Shaping a minibinder for a Hahella anti-anti-sigma factor

The starting design was a 90-residue minibinder that laid its strands and loops against a largely helical face of the target, the anti-anti-sigma regulatory factor from Hahella. Every structure and outcome here was computed, and none was checked by experiment.

The target sequence: MSIDSQHDPEQNRLTLNGELTIYCAAEAKAPLLEHKDIDIDLSQLTELDGAGLQLLILAKRDRGARLVNASEAVNKVFSLTGLADMLE

The starting binder: MKYYSPEEILEKAKKLLEEKGIDASDLELSRKPFTLTTKGKEYLAALFKFKEYGDVFVFVEKELKSETGKYTIYFIDNNNNVKAEELDFN

The binder's Phe57, Phe59, Tyr74, Ile76 and Val82 covered the target's helix from Gly50 to Leu58. Around them, the binder's Arg31 and Phe34 met the target's Leu80 and Thr81, and its asparagines 79 to 81 hydrogen-bonded to the target's Lys29. Each round altered the best design so far, which I call the template.

The first round put leucine in place of the binder's Thr38, which grazed the target's Glu47 and Leu48, and threonine in place of Ala84, which rested on the target's Ile22. The variant was far inferior by the score and had no reliable pose. Both new side chains were larger, so crowding was possible at either site.

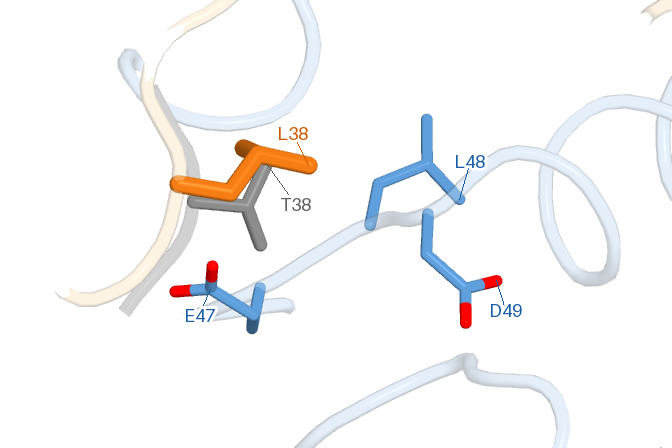
Leucine in place of Thr38, laid onto the earlier pose near Glu47, Leu48 and Asp49, with the old side chain gray, the new one orange and the target's residues blue. The close-ups each come from a single predicted structure, whose polar contacts are dashed; the discussion ignores those that don't recur across predictions.

Round two tried arginine in place of the binder's Lys39, which formed a salt bridge with the target's Glu19 and a backbone hydrogen bond with Glu47. It also put isoleucine in place of Phe57, which touched the target's Gln54, Ile57 and Leu83. This was a large predicted gain, and the pair entered the template. Arginine kept the backbone bond, paired with the target's Asp49 and lay along Thr21, Ile22 and Tyr23, while isoleucine settled against Leu53, Gln54 and Ile57. Arginine's broad, charged tip and isoleucine's compact shape may both have helped.

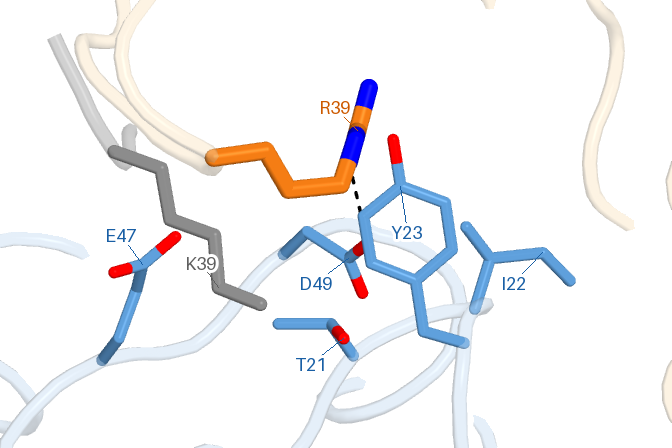
Arginine in place of Lys39 by the target's Thr21, Ile22, Tyr23, Glu47 and Asp49, with the old binder laid onto the new pose.

Next came proline in place of the binder's Val82, a strand residue that had sat against the target's Ala51 and Leu55. The variant underperformed in silico. Proline made no lasting contact and, lacking a backbone NH, probably disturbed the strand.

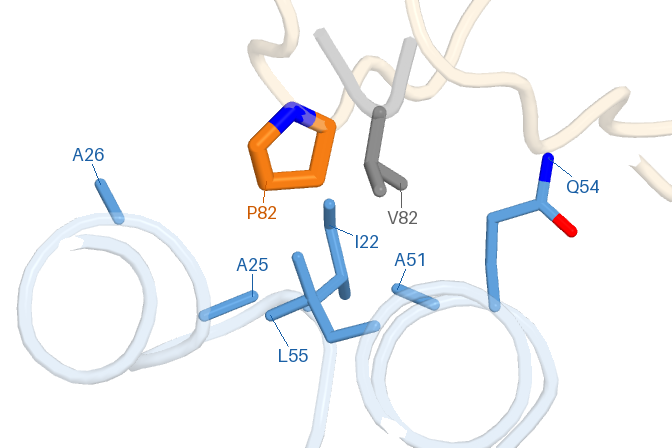
Proline in place of Val82, near the target's Ala51, Gln54 and Leu55.

In round four, glutamine stood in place of the binder's Asp55, a loop residue that only brushed the target's Ile57. The model judged it far less likely to bind and found no dependable pose. So faint a contact did not explain so large an effect.

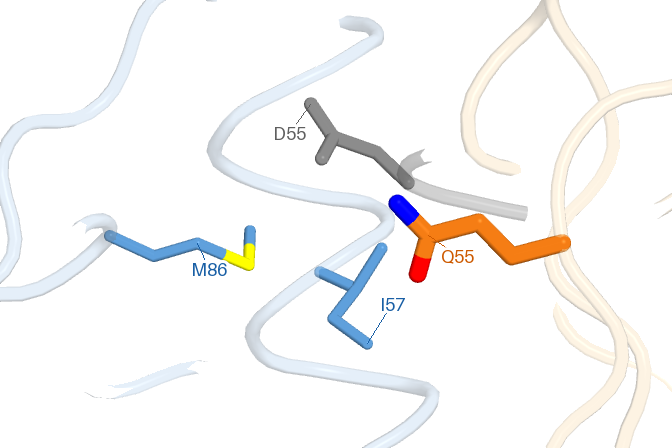
Glutamine in place of Asp55, laid onto the earlier pose near the target's Ile57 and Met86.

Round five combined arginine in place of the binder's Phe59, which covered the target's Gly50, with histidine in place of Phe75, which skimmed Gln54. A large predicted loss followed, with no convincing pose. Burying a charge against the helix could have been costly, as could weakening the binder's own packing.

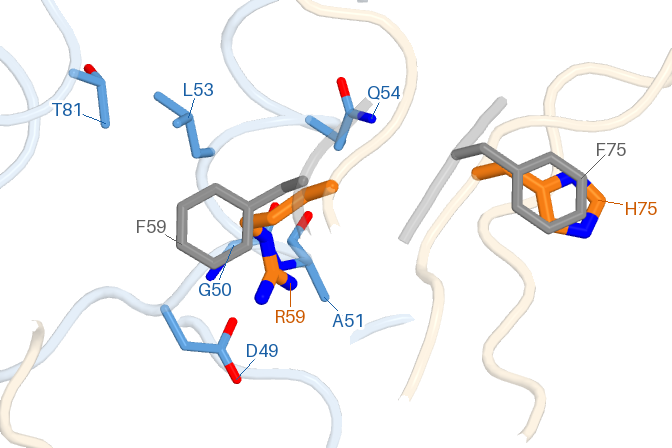
Arginine in place of Phe59 and histidine in place of Phe75, near the target's Gly50, Leu53 and Gln54.

Round six placed tryptophan at the binder's position 55, where aspartate lightly touched the target's Ile57. This was a much poorer predicted binder, with no trustworthy pose. The loop may not have tolerated the bulk or the missing charge.

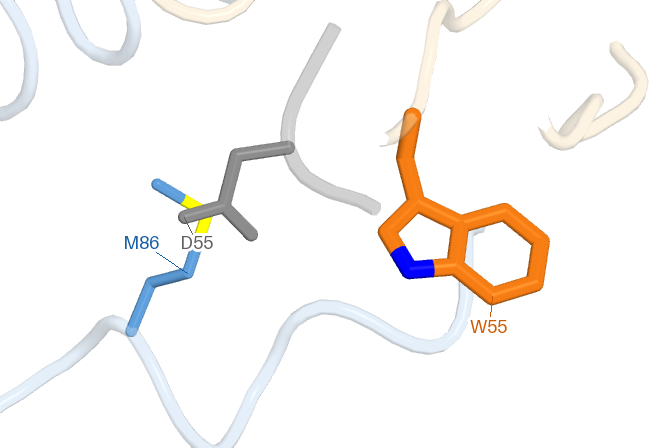
Tryptophan in place of Asp55, laid onto the earlier pose near the target's Met86.

Round seven offered flexible methionine in place of the same Asp55, beside the target's Ile57. It badly underperformed in silico, and its pose was also uncertain. All three replacements were longer and uncharged, suggesting that a short acid mattered, perhaps to shape the loop or to complement the target's Arg61, which it had touched at the start.

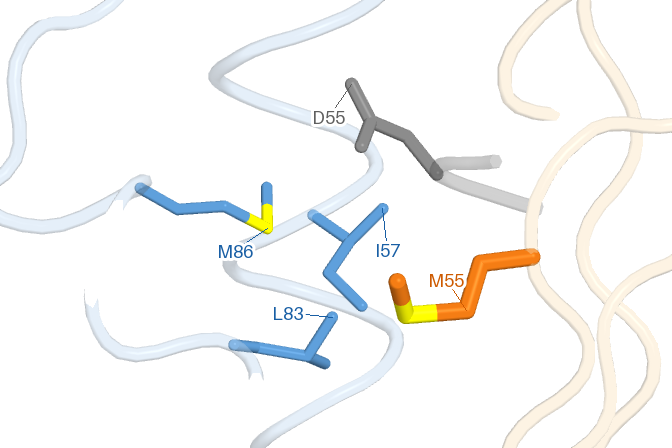
Methionine in place of Asp55, laid onto the earlier pose near the target's Ile57, Leu83 and Met86.

In round eight the change was tryptophan in place of the binder's Phe59, over the target's Gly50. It proved superior by the score and joined the template. Tryptophan reached the target's Leu53 and Thr81 as well, and the binder's Leu36 now met the target's Val77. Glycine has no side chain, so it probably left a hollow that the larger ring filled better.

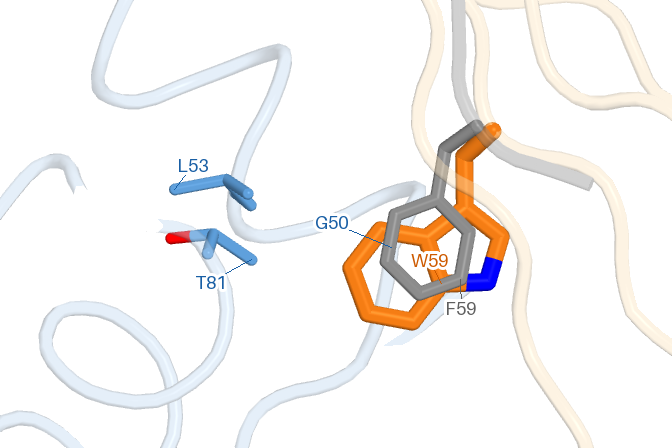
Tryptophan in place of Phe59, with the target's Gly50, Leu53 and Thr81.

Round nine put glutamine in place of the binder's Phe34, which lay on the target's Leu80 and Thr81, and arginine in place of Lys49, which had no stable contact. The pair was far less likely to bind, by the model. Glutamine touched only Leu80, the binder's Arg31 lost its hydrogen bond to Thr81, and the new arginine stayed unengaged. Lost aromatic packing seemed the likelier cause, though it was not tested alone.

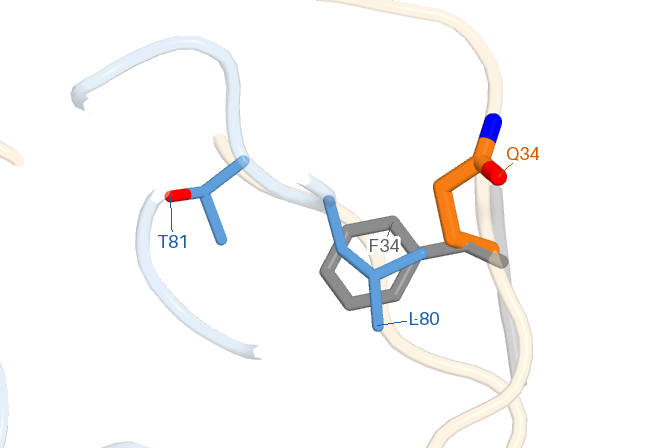
Glutamine in place of Phe34, with the target's Leu80 and Thr81.

Round ten tested aspartate in place of the binder's Asn80, which touched the target's Leu58 and hydrogen-bonded to Lys29 and Asp62. The score hardly moved, and the template kept asparagine. Aspartate still touched Leu58 but lost both bonds and brought a like charge near Asp62. The contacts did not explain why this cost so little.

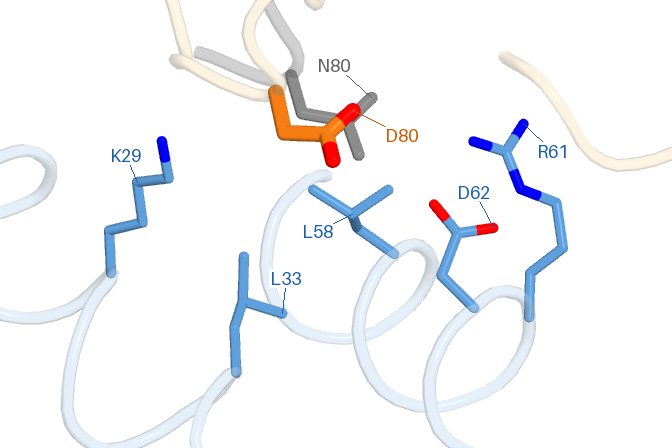
Aspartate in place of Asn80, near the target's Lys29, Leu58, Arg61 and Asp62.

Round eleven paired leucine in place of the binder's Arg39, partner of the target's Asp49, with phenylalanine in place of Asn81, which hydrogen-bonded to the target's Lys29. The result was a poorer predicted binder. Leucine packed toward the target's Met1, Glu19 and Tyr23, phenylalanine merely leaned on Lys29, and the binder's Thr38 lost its hydrogen bonds to Glu47 and Leu48. Nonpolar contact apparently could not replace these polar links.

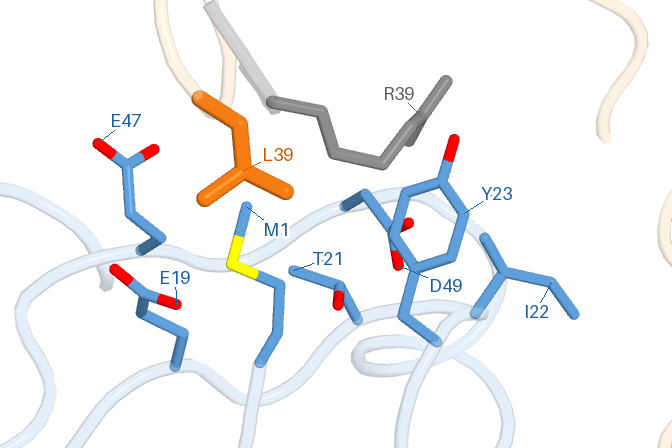
Leucine in place of Arg39, near the target's Met1, Glu19, Tyr23, Glu47 and Asp49.

Round twelve used leucine in place of the binder's Ile76, which by then rested on the target's Gln54. The variant outperformed the template in silico and replaced it. Leucine packed against the target's Leu58 instead, plausibly because branching farther from the backbone let it meet that nonpolar partner.

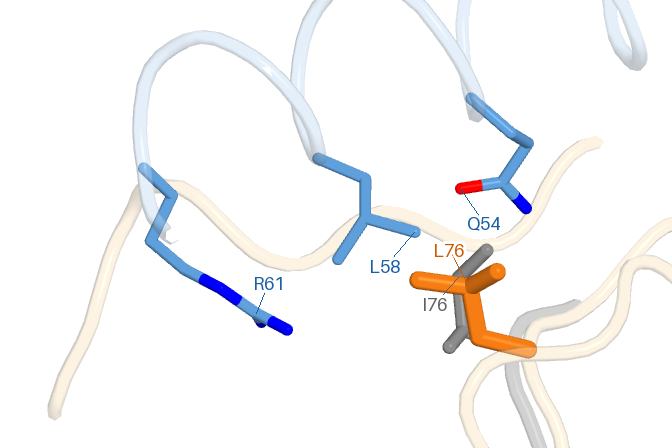
Leucine in place of Ile76, with the target's Gln54, Leu58 and Arg61.

In round thirteen, glycine went in place of the binder's Phe75, at the fringe of the target's Gln54, and asparagine in place of Val82, which touched the target's Ala25, Ala51 and Leu55. By the score, this was greatly inferior. Glycine made no steady contact, asparagine kept only Ala25, and the binder's Leu76 and Asn80 left the target's Leu58. A loosened strand, a polar group on a nonpolar patch, or both could have been responsible.

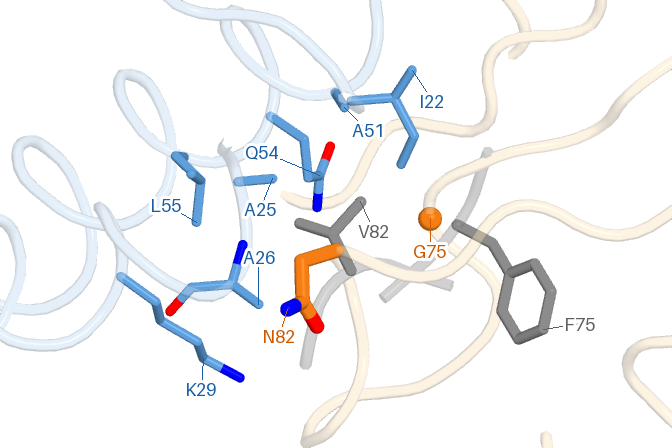
Asparagine in place of Val82 and glycine in place of Phe75, near the target's Ala25, Ala51, Gln54 and Leu55.

Round fourteen put leucine in place of the binder's Lys49, which had no regular partner on the target. Predicted binding was about level, and lysine stayed. Leucine found no partner either, so the position seemed to contribute little to the interface.

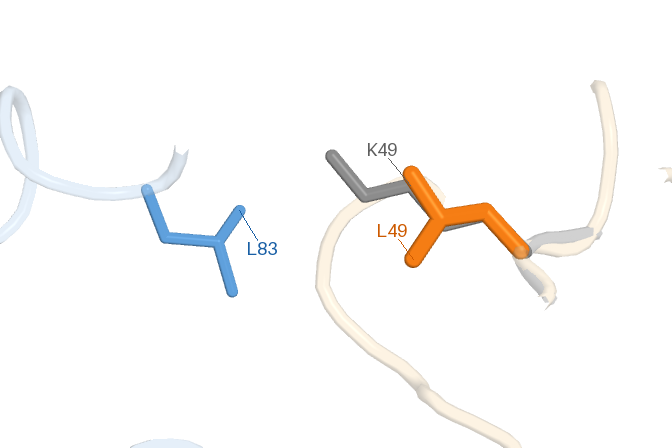
Leucine in place of Lys49, near the target's Leu83.

Round fifteen tried proline in place of the binder's Arg39, which spanned the target's Thr21 to Tyr23, Glu47 and Asp49. That brought a predicted loss. Proline only grazed Glu47, and the binder's Thr38 again lost its hydrogen bonds. This lone change suggested that arginine both anchored the loop and helped position its neighbor.

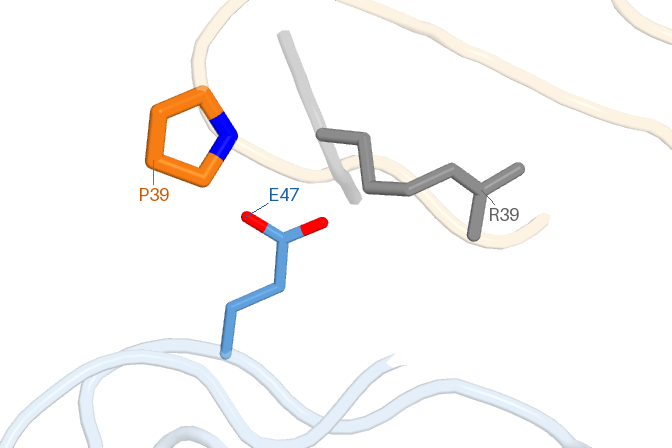
Proline in place of Arg39 near the target's Glu47, with the old binder laid onto the new pose.

Round sixteen set tryptophan in place of that same Arg39, and histidine in place of the binder's Ile57, which contacted the target's Leu53, Gln54 and Ile57. The model made this variant much less likely to bind. Tryptophan hydrogen-bonded to the target's Glu19 but missed Asp49, and the bonds from the binder's Thr38 vanished. Histidine touched the target's Ile57 and Leu83 but gave up Leu53 and the backbone bond to Gln54. Either disruption could have accounted for the drop.

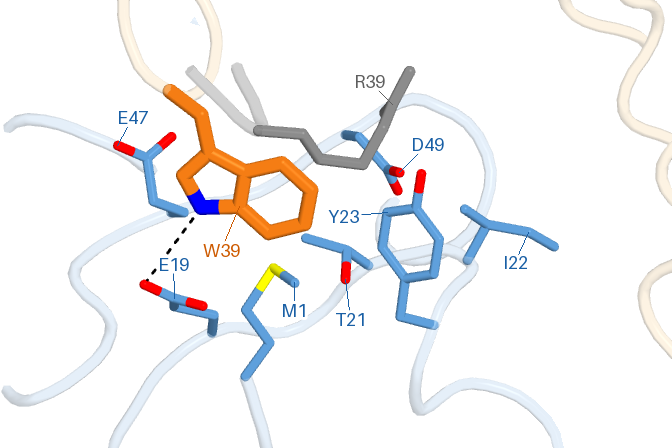
Tryptophan in place of Arg39, near the target's Met1, Glu19, Tyr23, Glu47 and Asp49.

Round seventeen brought tyrosine in place of the binder's Phe34, on the target's Leu80 and Thr81, and histidine in place of Leu76, on the target's Leu58. The pair was inferior by the score. Tyrosine kept its partners, and histidine held Leu58 while adding hydrogen bonds to Gln54. The contacts did not account for the loss, though stripping water from either polar group might have cost more than it returned.

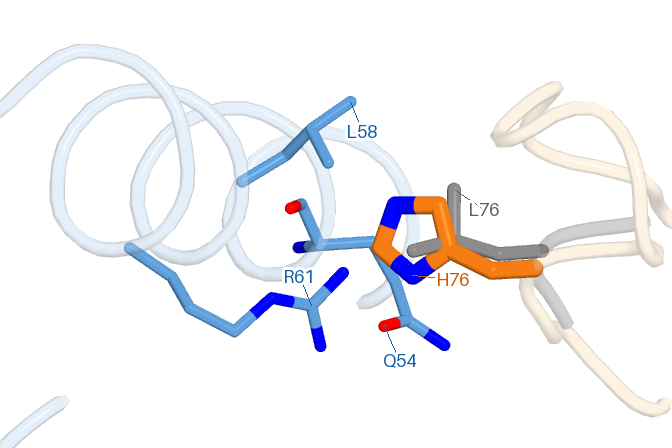
Histidine in place of Leu76, with the target's Gln54, Leu58 and Arg61.

The best design overall was the template from round twelve, carrying Arg39, Ile57, Trp59 and Leu76. It was a far better predicted binder than the start, with a confidently modelled interface.

Its sequence: MKYYSPEEILEKAKKLLEEKGIDASDLELSRKPFTLTTRGKEYLAALFKFKEYGDVIVWVEKELKSETGKYTIYFLDNNNNVKAEELDFN

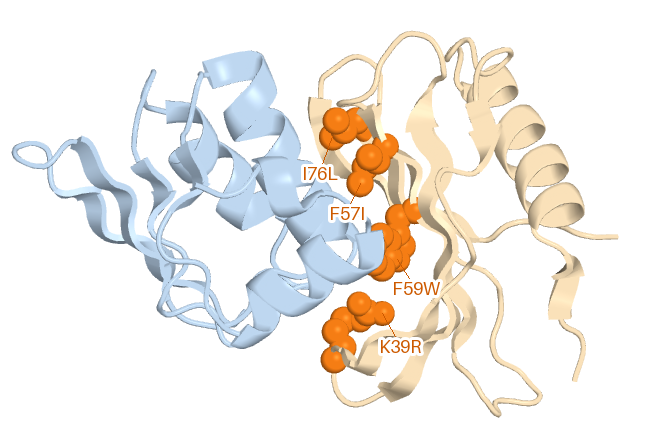
The whole final complex, with the target pale blue, the binder pale orange and the side chains that differ from the start as orange spheres.

For this target, the predictions favored well-fitted nonpolar cover on the helix from Gly50 to Leu58: tryptophan at binder position 59, leucine at 76 and valine at 82, with isoleucine at 57 supported only as part of a pair. Binder Tyr74 also lay there but was never varied. At the edges, they favored binder Arg39 against the target's Asp49, Thr38 bonded to the target's Glu47 and Leu48, Phe34 on the target's Leu80 and Thr81, and a short acid at binder position 55. They disfavored proline at 39 or 82 and longer, uncharged residues at 55. With less certainty, since those changes came in pairs, they also argued against removing the binder's Phe75 or bringing polar side chains into the nonpolar center.